# Fitting a nanobody to a helical face of FliS

How can a binder cover an oily patch of protein surface while also accommodating the charges around it? This site on FliS, a flagellar secretion chaperone from Aeromonadales, sets alanine, leucine and tyrosine side chains beside acidic ones. Burying nonpolar surface is generally favorable, but taking water away from a carboxylate is costly unless a polar partner replaces it.

The structures and outcomes here are computed rather than measured, so read every effect on binding as a prediction.

Target sequence: MYGRNLKAYRKTNLEAELSVADPHRVVQMMFEGLLERLSQAKGAILRKDYEYKADRISKATGIINGLQMSLDDKQDPELAQRMYALYDYMKELLTSASVKLDVAPIDEVIELLLPIKQAWDNIPESEKQKAQAVLDKKGS

Starting nanobody (VHH) sequence: QLQLVESGGGLVQAGGSMRLSCAASGSIFFTPMGWHRQAPGKQRELVAAIQGKLFSGDDSVKGRFTISRDNTKNTVYLQMNSLKVEDTAVYYCARRRYGSNHGAYWGQGTQVTVSS

Co-folded model of the target and the binder:
Amino acid sequence: MYGRNLKAYRKTNLEAELSVADPHRVVQMMFEGLLERLSQAKGAILRKDYEYKADRISKATGIINGLQMSLDDKQDPELAQRMYALYDYMKELLTSASVKLDVAPIDEVIELLLPIKQAWDNIPESEKQKAQAVLDKKGS
Amino acid sequence: QLQLVESGGGLVQAGGSMRLSCAASGSIFFTPMGWHRQAPGKQRELVAAIQGKLFSGDDSVKGRFTISRDNTKNTVYLQMNSLKVEDTAVYYCARRRYGSNHGAYWGQGTQVTVSS
């Protein structure tokens, strides 16, 4: 147990130890992390830092893979198919940017991503609670 | 239900041109779409693919075949120029299938015959 002492300090450590990652917040952080890596990859291309570019694009691709794997195809299978295709297209754009050393495909990924993130950020609290209930049942 | 309807095949003289069409029943902009061909006694091979703004084509048809898409009609085209007898094949339209069992949806195919 930690100092501060017991009332206030424990709050930060308790959140880390008791953190059931809010599924909605996890996806928000994935979008934020993806945008950050895309920005860093663009900068790396422009300054010819190709080792850093490869690292940033690889990590961005990994985040897109995670978003793809997180898709729920039970409620709206057709939307899930379209989202899967969109994330797949983003990965192909990043490959093109890396191979051609061209920032334009990264800009297109960002342009495609922002409306998705905006829609995710605007989900009402009642829908977030429904999603959490579904995840609790899957957790068995 | 997804449907792919190919058209435009037929008989053409060597050196001629032909355009194949593949109409899809739903939005195809982000979905990988492609044309494959299978000549008698050979394996089916990719000819050209399109996904969003990205294009690719096999080296054997480079500079002669062009893939394009009309998003308002959900239709993919294969423009074939400078046709050779070796281009004789059944041409198939394909669309990527997503989910647990990745693969493709295939059209019925359209015969292209190039006469000398």

Numbering is sequential along each chain and follows no antibody scheme. Each design makes one mutation in the parent, meaning the best nanobody so far, and is compared with it. CDR1, CDR2 and CDR3 are the nanobody's variable loops.

## 1. What happens when CDR3 Tyr98 becomes threonine?

The mutation p.Tyr98Thr is predicted to impair binding. In the parent, Tyr98 lies against FliS Tyr84, Ala85 and Asp88, with a hydrogen bond to Asp88 and a backbone hydrogen bond to FliS Gln81. The threonine design cannot be placed reliably on the target. Threonine keeps a hydroxyl, but it probably lacks the reach and broad surface of the ring.

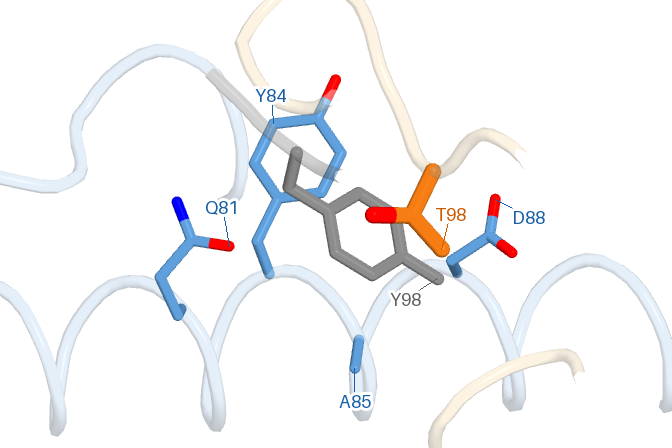
The p.Tyr98Thr design is laid on the parent's pose, with the old side chain in gray, the new one in orange, and FliS Gln81, Tyr84, Ala85 and Asp88 in blue. In every panel, a dashed line is a polar contact in that particular model; a bond that most other predictions lack is treated as absent in the text.

## 2. How does valine fare in place of CDR2 Lys53?

With p.Lys53Val, binding is predicted to be severely impaired. Lys53 makes a backbone hydrogen bond to FliS Tyr89 and rests against FliS Glu108, whereas valine gives no dependable model of the complex. A short, uncharged side chain is plausibly a poor substitute for a long, positive one beside an acid.

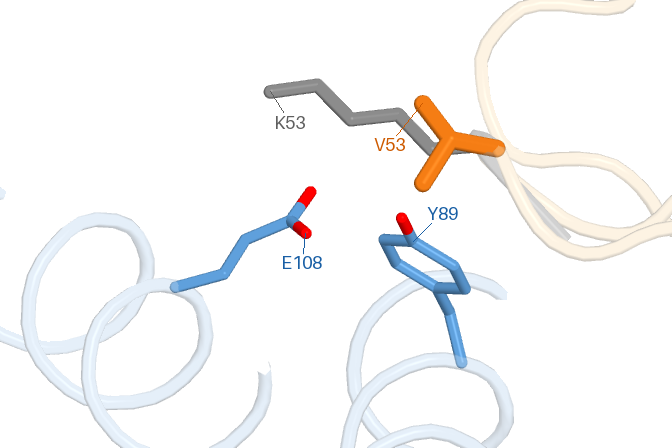
The p.Lys53Val design is laid on the parent's pose beside FliS Tyr89 and Glu108.

## 3. How does arginine fare at the same position?

The mutation p.Lys53Arg is predicted to improve binding. Arg53 keeps the backbone hydrogen bond to FliS Tyr89 and the packing against FliS Glu108, and it adds a salt bridge with that glutamate. Lysine is positive too, so the gain probably comes from the longer reach and broader hydrogen-bonding edge of the guanidinium group. This design becomes the parent.

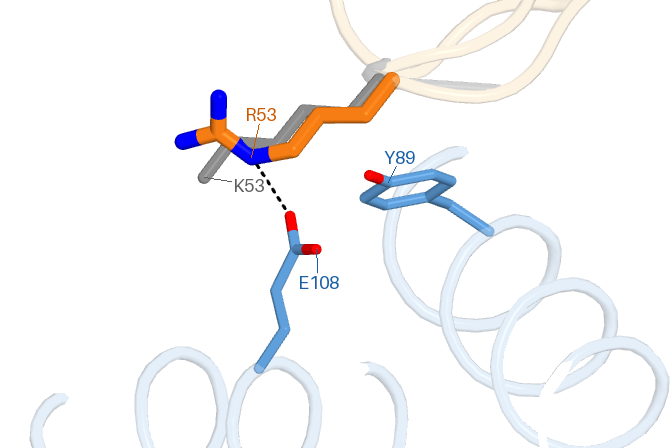
The mutation p.Lys53Arg is shown with FliS Tyr89 and Glu108.

## 4. What follows from swapping CDR2 Leu54 for its isomer?

The swap, p.Leu54Ile, is predicted to impair binding greatly. Leu54 nestles against FliS Tyr89, Glu92 and Leu93, but the isoleucine design has no trustworthy placement. The side chains are equal in size and similarly oily, which points to shape: branching next to the backbone may spoil the fit against the helix.

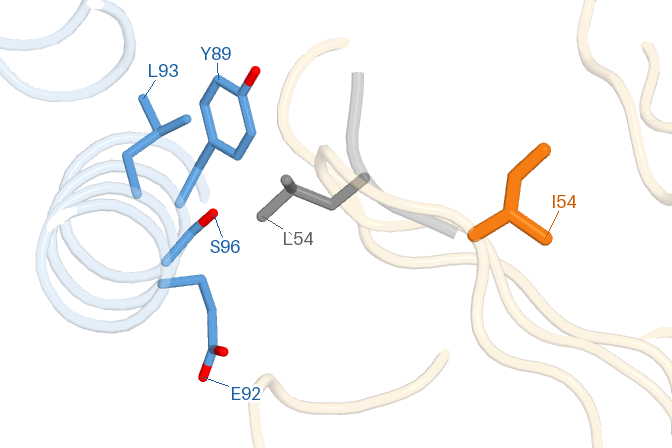
The p.Leu54Ile design is overlaid on the parent's pose near FliS Tyr89, Glu92, Leu93 and Ser96.

## 5. What does threonine do in place of CDR2 Gln51?

A large impairment of binding is predicted for p.Gln51Thr. The parent's glutamine hydrogen-bonds to FliS Asp88 while leaning on FliS Tyr89. With threonine, the arrangement of the complex is uncertain. Although still polar, this side chain may be too short to make the same contacts.

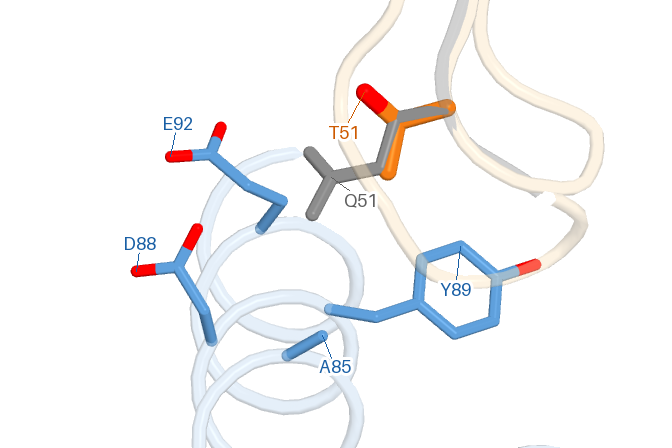
The p.Gln51Thr design is laid on the parent's pose with FliS Ala85, Asp88, Tyr89 and Glu92.

## 6. What if CDR2 Gly52 becomes arginine?

The mutation p.Gly52Arg is predicted to impair binding sharply. Gly52 only grazes FliS Tyr89, and no reliable complex emerges with arginine. So light a contact does not explain the result, but the loop may need glycine's small size or backbone freedom.

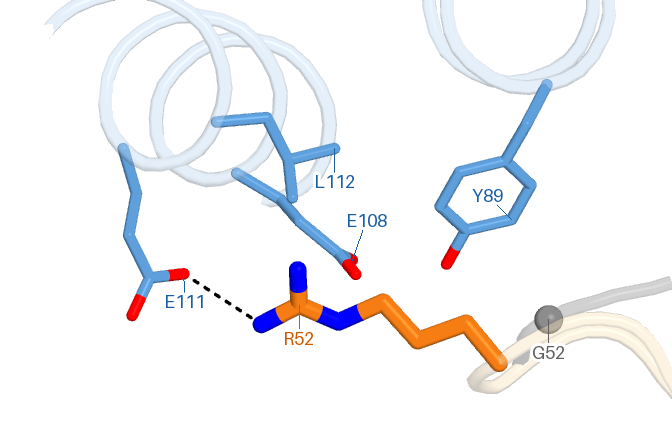
The mutation p.Gly52Arg appears with FliS Tyr89, Glu108, Glu111 and Leu112.

## 7. How does leucine compare with CDR1 Phe30?

Binding is predicted to be impaired by p.Phe30Leu. The phenyl ring spans FliS Ala85, Leu86, Tyr89 and Leu112, while leucine retains only Leu86 and Tyr89. The nanobody's Gln51 also trades its hydrogen bond to FliS Asp88 for one to the backbone of FliS Ala85. Leucine seems to cover the patch incompletely and to shift the neighboring polar contact.

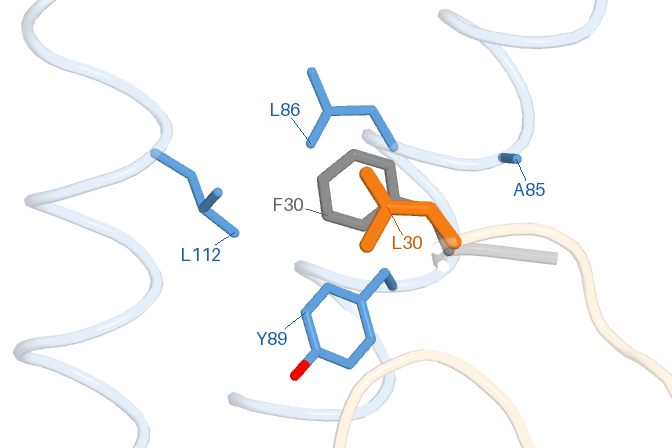
The mutation p.Phe30Leu is drawn with FliS Ala85, Leu86, Tyr89 and Leu112.

## 8. What does threonine at 98 do with Arg53 present?

In this parent, p.Tyr98Thr is predicted to impair binding severely. Tyr98 still packs against FliS Tyr84, Ala85 and Asp88 and has its hydrogen bonds to FliS Gln81 and Asp88, and replacing it again leaves the complex poorly defined. The salt bridge gained in CDR2 apparently cannot compensate for losing this CDR3 side chain.

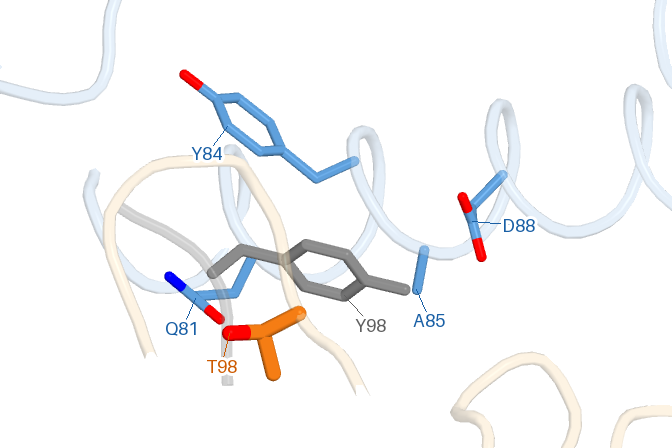
The p.Tyr98Thr design is overlaid on the parent's pose beside FliS Gln81, Tyr84, Ala85 and Asp88.

## 9. What happens with serine at position 30?

The prediction for p.Phe30Ser is strongly impaired binding. The mutation removes the ring that covers FliS Ala85, Leu86, Tyr89 and Leu112, and the design finds no convincing position on the target. Phenylalanine, leucine and serine together suggest that this position depends on a large nonpolar surface.

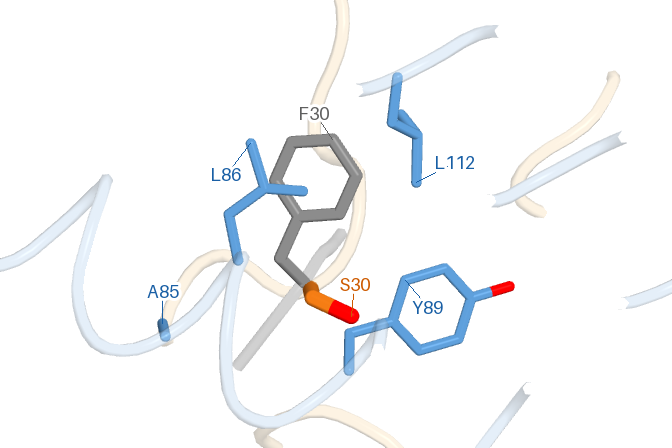
The mutation p.Phe30Ser is shown beside FliS Ala85, Leu86, Tyr89 and Leu112.

## 10. What if CDR3 Gly103 becomes tyrosine?

The mutation p.Gly103Tyr is predicted to improve binding greatly. Neither residue makes a steady contact with FliS, and the interface changes elsewhere. The nanobody's Arg96 gains salt bridges with FliS Asp88 and Glu92, while its Tyr98 loses the backbone hydrogen bond to FliS Gln81 and the hydrogen bond to Asp88.

One reading is that a bulky residue in place of flexible glycine reshapes CDR3 and presents Arg96 to the acids, outweighing the lost bonds. Tyr103 is carried forward with Arg53.

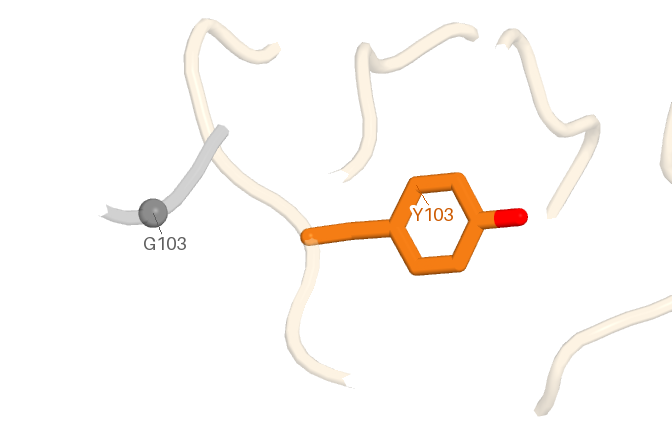
The mutation p.Gly103Tyr is shown with the parent laid on the variant's pose and no FliS residue close enough to draw.

## 11. How does asparagine compare with CDR1 Pro32?

Binding is predicted to be greatly impaired by p.Pro32Asn. Proline only brushes FliS Asp88, and the asparagine design cannot be positioned with confidence. That contact explains little, but proline's ring restricts the backbone and may help hold nearby Phe30 in place.

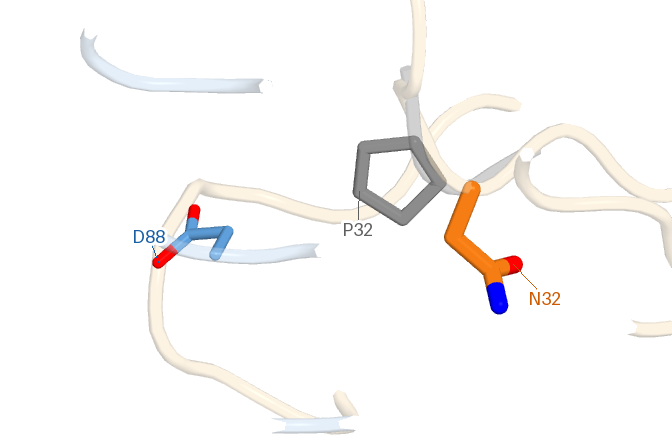
The mutation p.Pro32Asn appears beside FliS Asp88.

## 12. What does isoleucine do at position 51?

The mutation p.Gln51Ile is predicted to impair binding strongly. Isoleucine might in principle pack against FliS Tyr89 as glutamine does, but its side chain cannot hydrogen-bond to FliS Asp88, and no dependable complex results. Taken with threonine, this suggests a need for a polar group at glutamine's reach. Both replacements also branch next to the backbone, so shape may contribute.

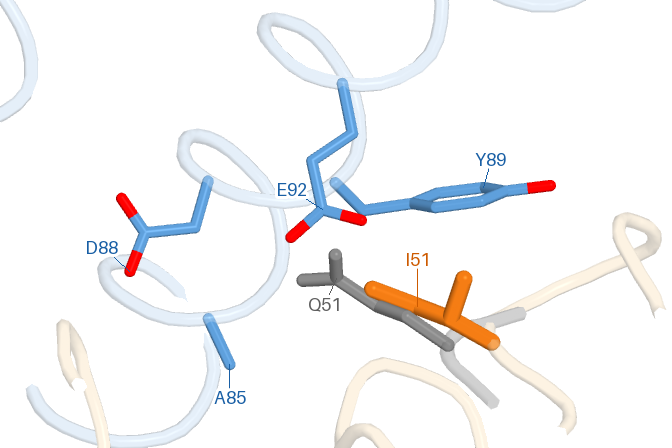
The mutation p.Gln51Ile is drawn with FliS Ala85, Asp88, Tyr89 and Glu92.

## 13. What happens when CDR1 Thr31 becomes methionine?

A severe impairment of binding is predicted for p.Thr31Met. Threonine has only marginal contact with FliS Ala85, and the methionine design's placement is uncertain. The longer side chain may crowd the loop, or the hydroxyl may be missed; the contacts do not say which.

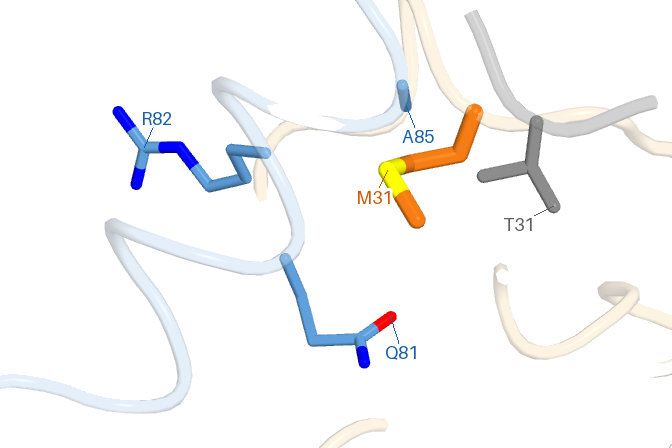
The mutation p.Thr31Met is shown with FliS Gln81, Arg82 and Ala85.

## 14. How does valine fare at position 31?

The mutation p.Thr31Val is also predicted to impair binding severely. Valine nearly matches the shape of the threonine that skims FliS Ala85, yet it too yields no reliable complex. Bulk alone therefore cannot account for both results. The shared loss is the hydroxyl, which may support the loop's conformation.

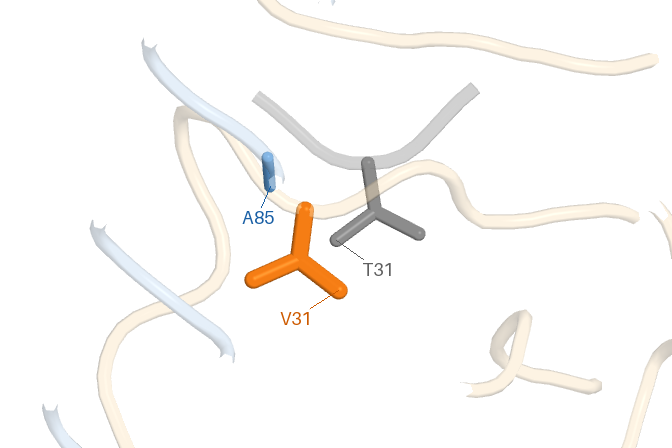
The mutation p.Thr31Val appears next to FliS Ala85.

## 15. What if CDR1 Phe29 becomes glutamate?

With p.Phe29Glu, binding is predicted to improve. Neither side chain touches FliS consistently, so the contacts leave the gain unexplained. A charged residue might suit this part of the loop better if it faces water. Glu29 joins Arg53 and Tyr103 in the parent.

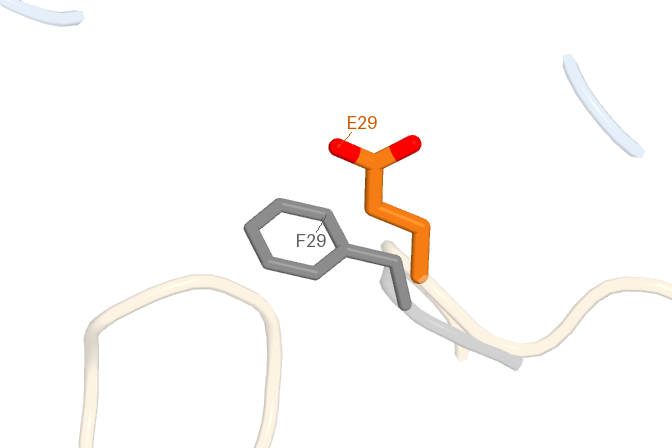
The mutation p.Phe29Glu is shown with no FliS residue near enough to draw.

## 16. How does threonine compare with CDR2 Ser56?

The mutation p.Ser56Thr is predicted to leave binding essentially unchanged. Neither residue has a lasting contact with FliS, and the extra methyl group appears to be tolerated. The parent keeps Ser56.

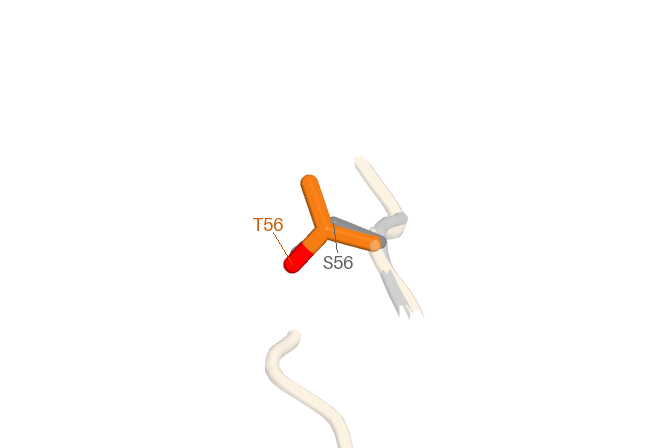
The mutation p.Ser56Thr is shown with no FliS residue within drawing distance.

## Which design comes out ahead?

The best design combines p.Phe29Glu, p.Lys53Arg and p.Gly103Tyr. It is predicted to bind far better than the starting nanobody, and its interface is modeled with confidence. In that model, the nanobody's Ser27 also rests against FliS Arg82.

Final sequence: QLQLVESGGGLVQAGGSMRLSCAASGSIEFTPMGWHRQAPGKQRELVAAIQGRLFSGDDSVKGRFTISRDNTKNTVYLQMNSLKVEDTAVYYCARRRYGSNHYAYWGQGTQVTVSS

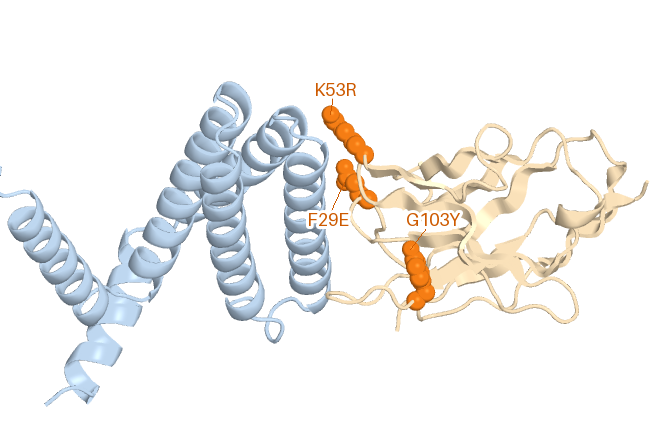
The whole final complex shows FliS in pale blue and the nanobody in pale orange, with the side chains that differ from the start as orange spheres.

## What does this face of FliS want from a binder?

The predictions favor closely fitted nonpolar side chains on the binder. These are a large aromatic at 30 over FliS Ala85, Leu86, Tyr89 and Leu112, leucine at 54 against FliS Tyr89 and Leu93, and tyrosine at 98 along FliS Tyr84 and Ala85.

For the target's acids, they favor long polar partners: glutamine at 51 for Asp88, arginine at 53 for Glu108, and arginine at 96 for Asp88 and Glu92. Away from direct contact, they prefer tyrosine at 103 and glutamate at 29, and accept serine or threonine at 56.

The predictions argue against shrinking the aromatics at 30 and 98, or putting side chains that branch next to the backbone at 51, 53 or 54. They also favor keeping the binder's Thr31, Pro32 and Gly52, which hardly meet FliS but may shape the loops that do.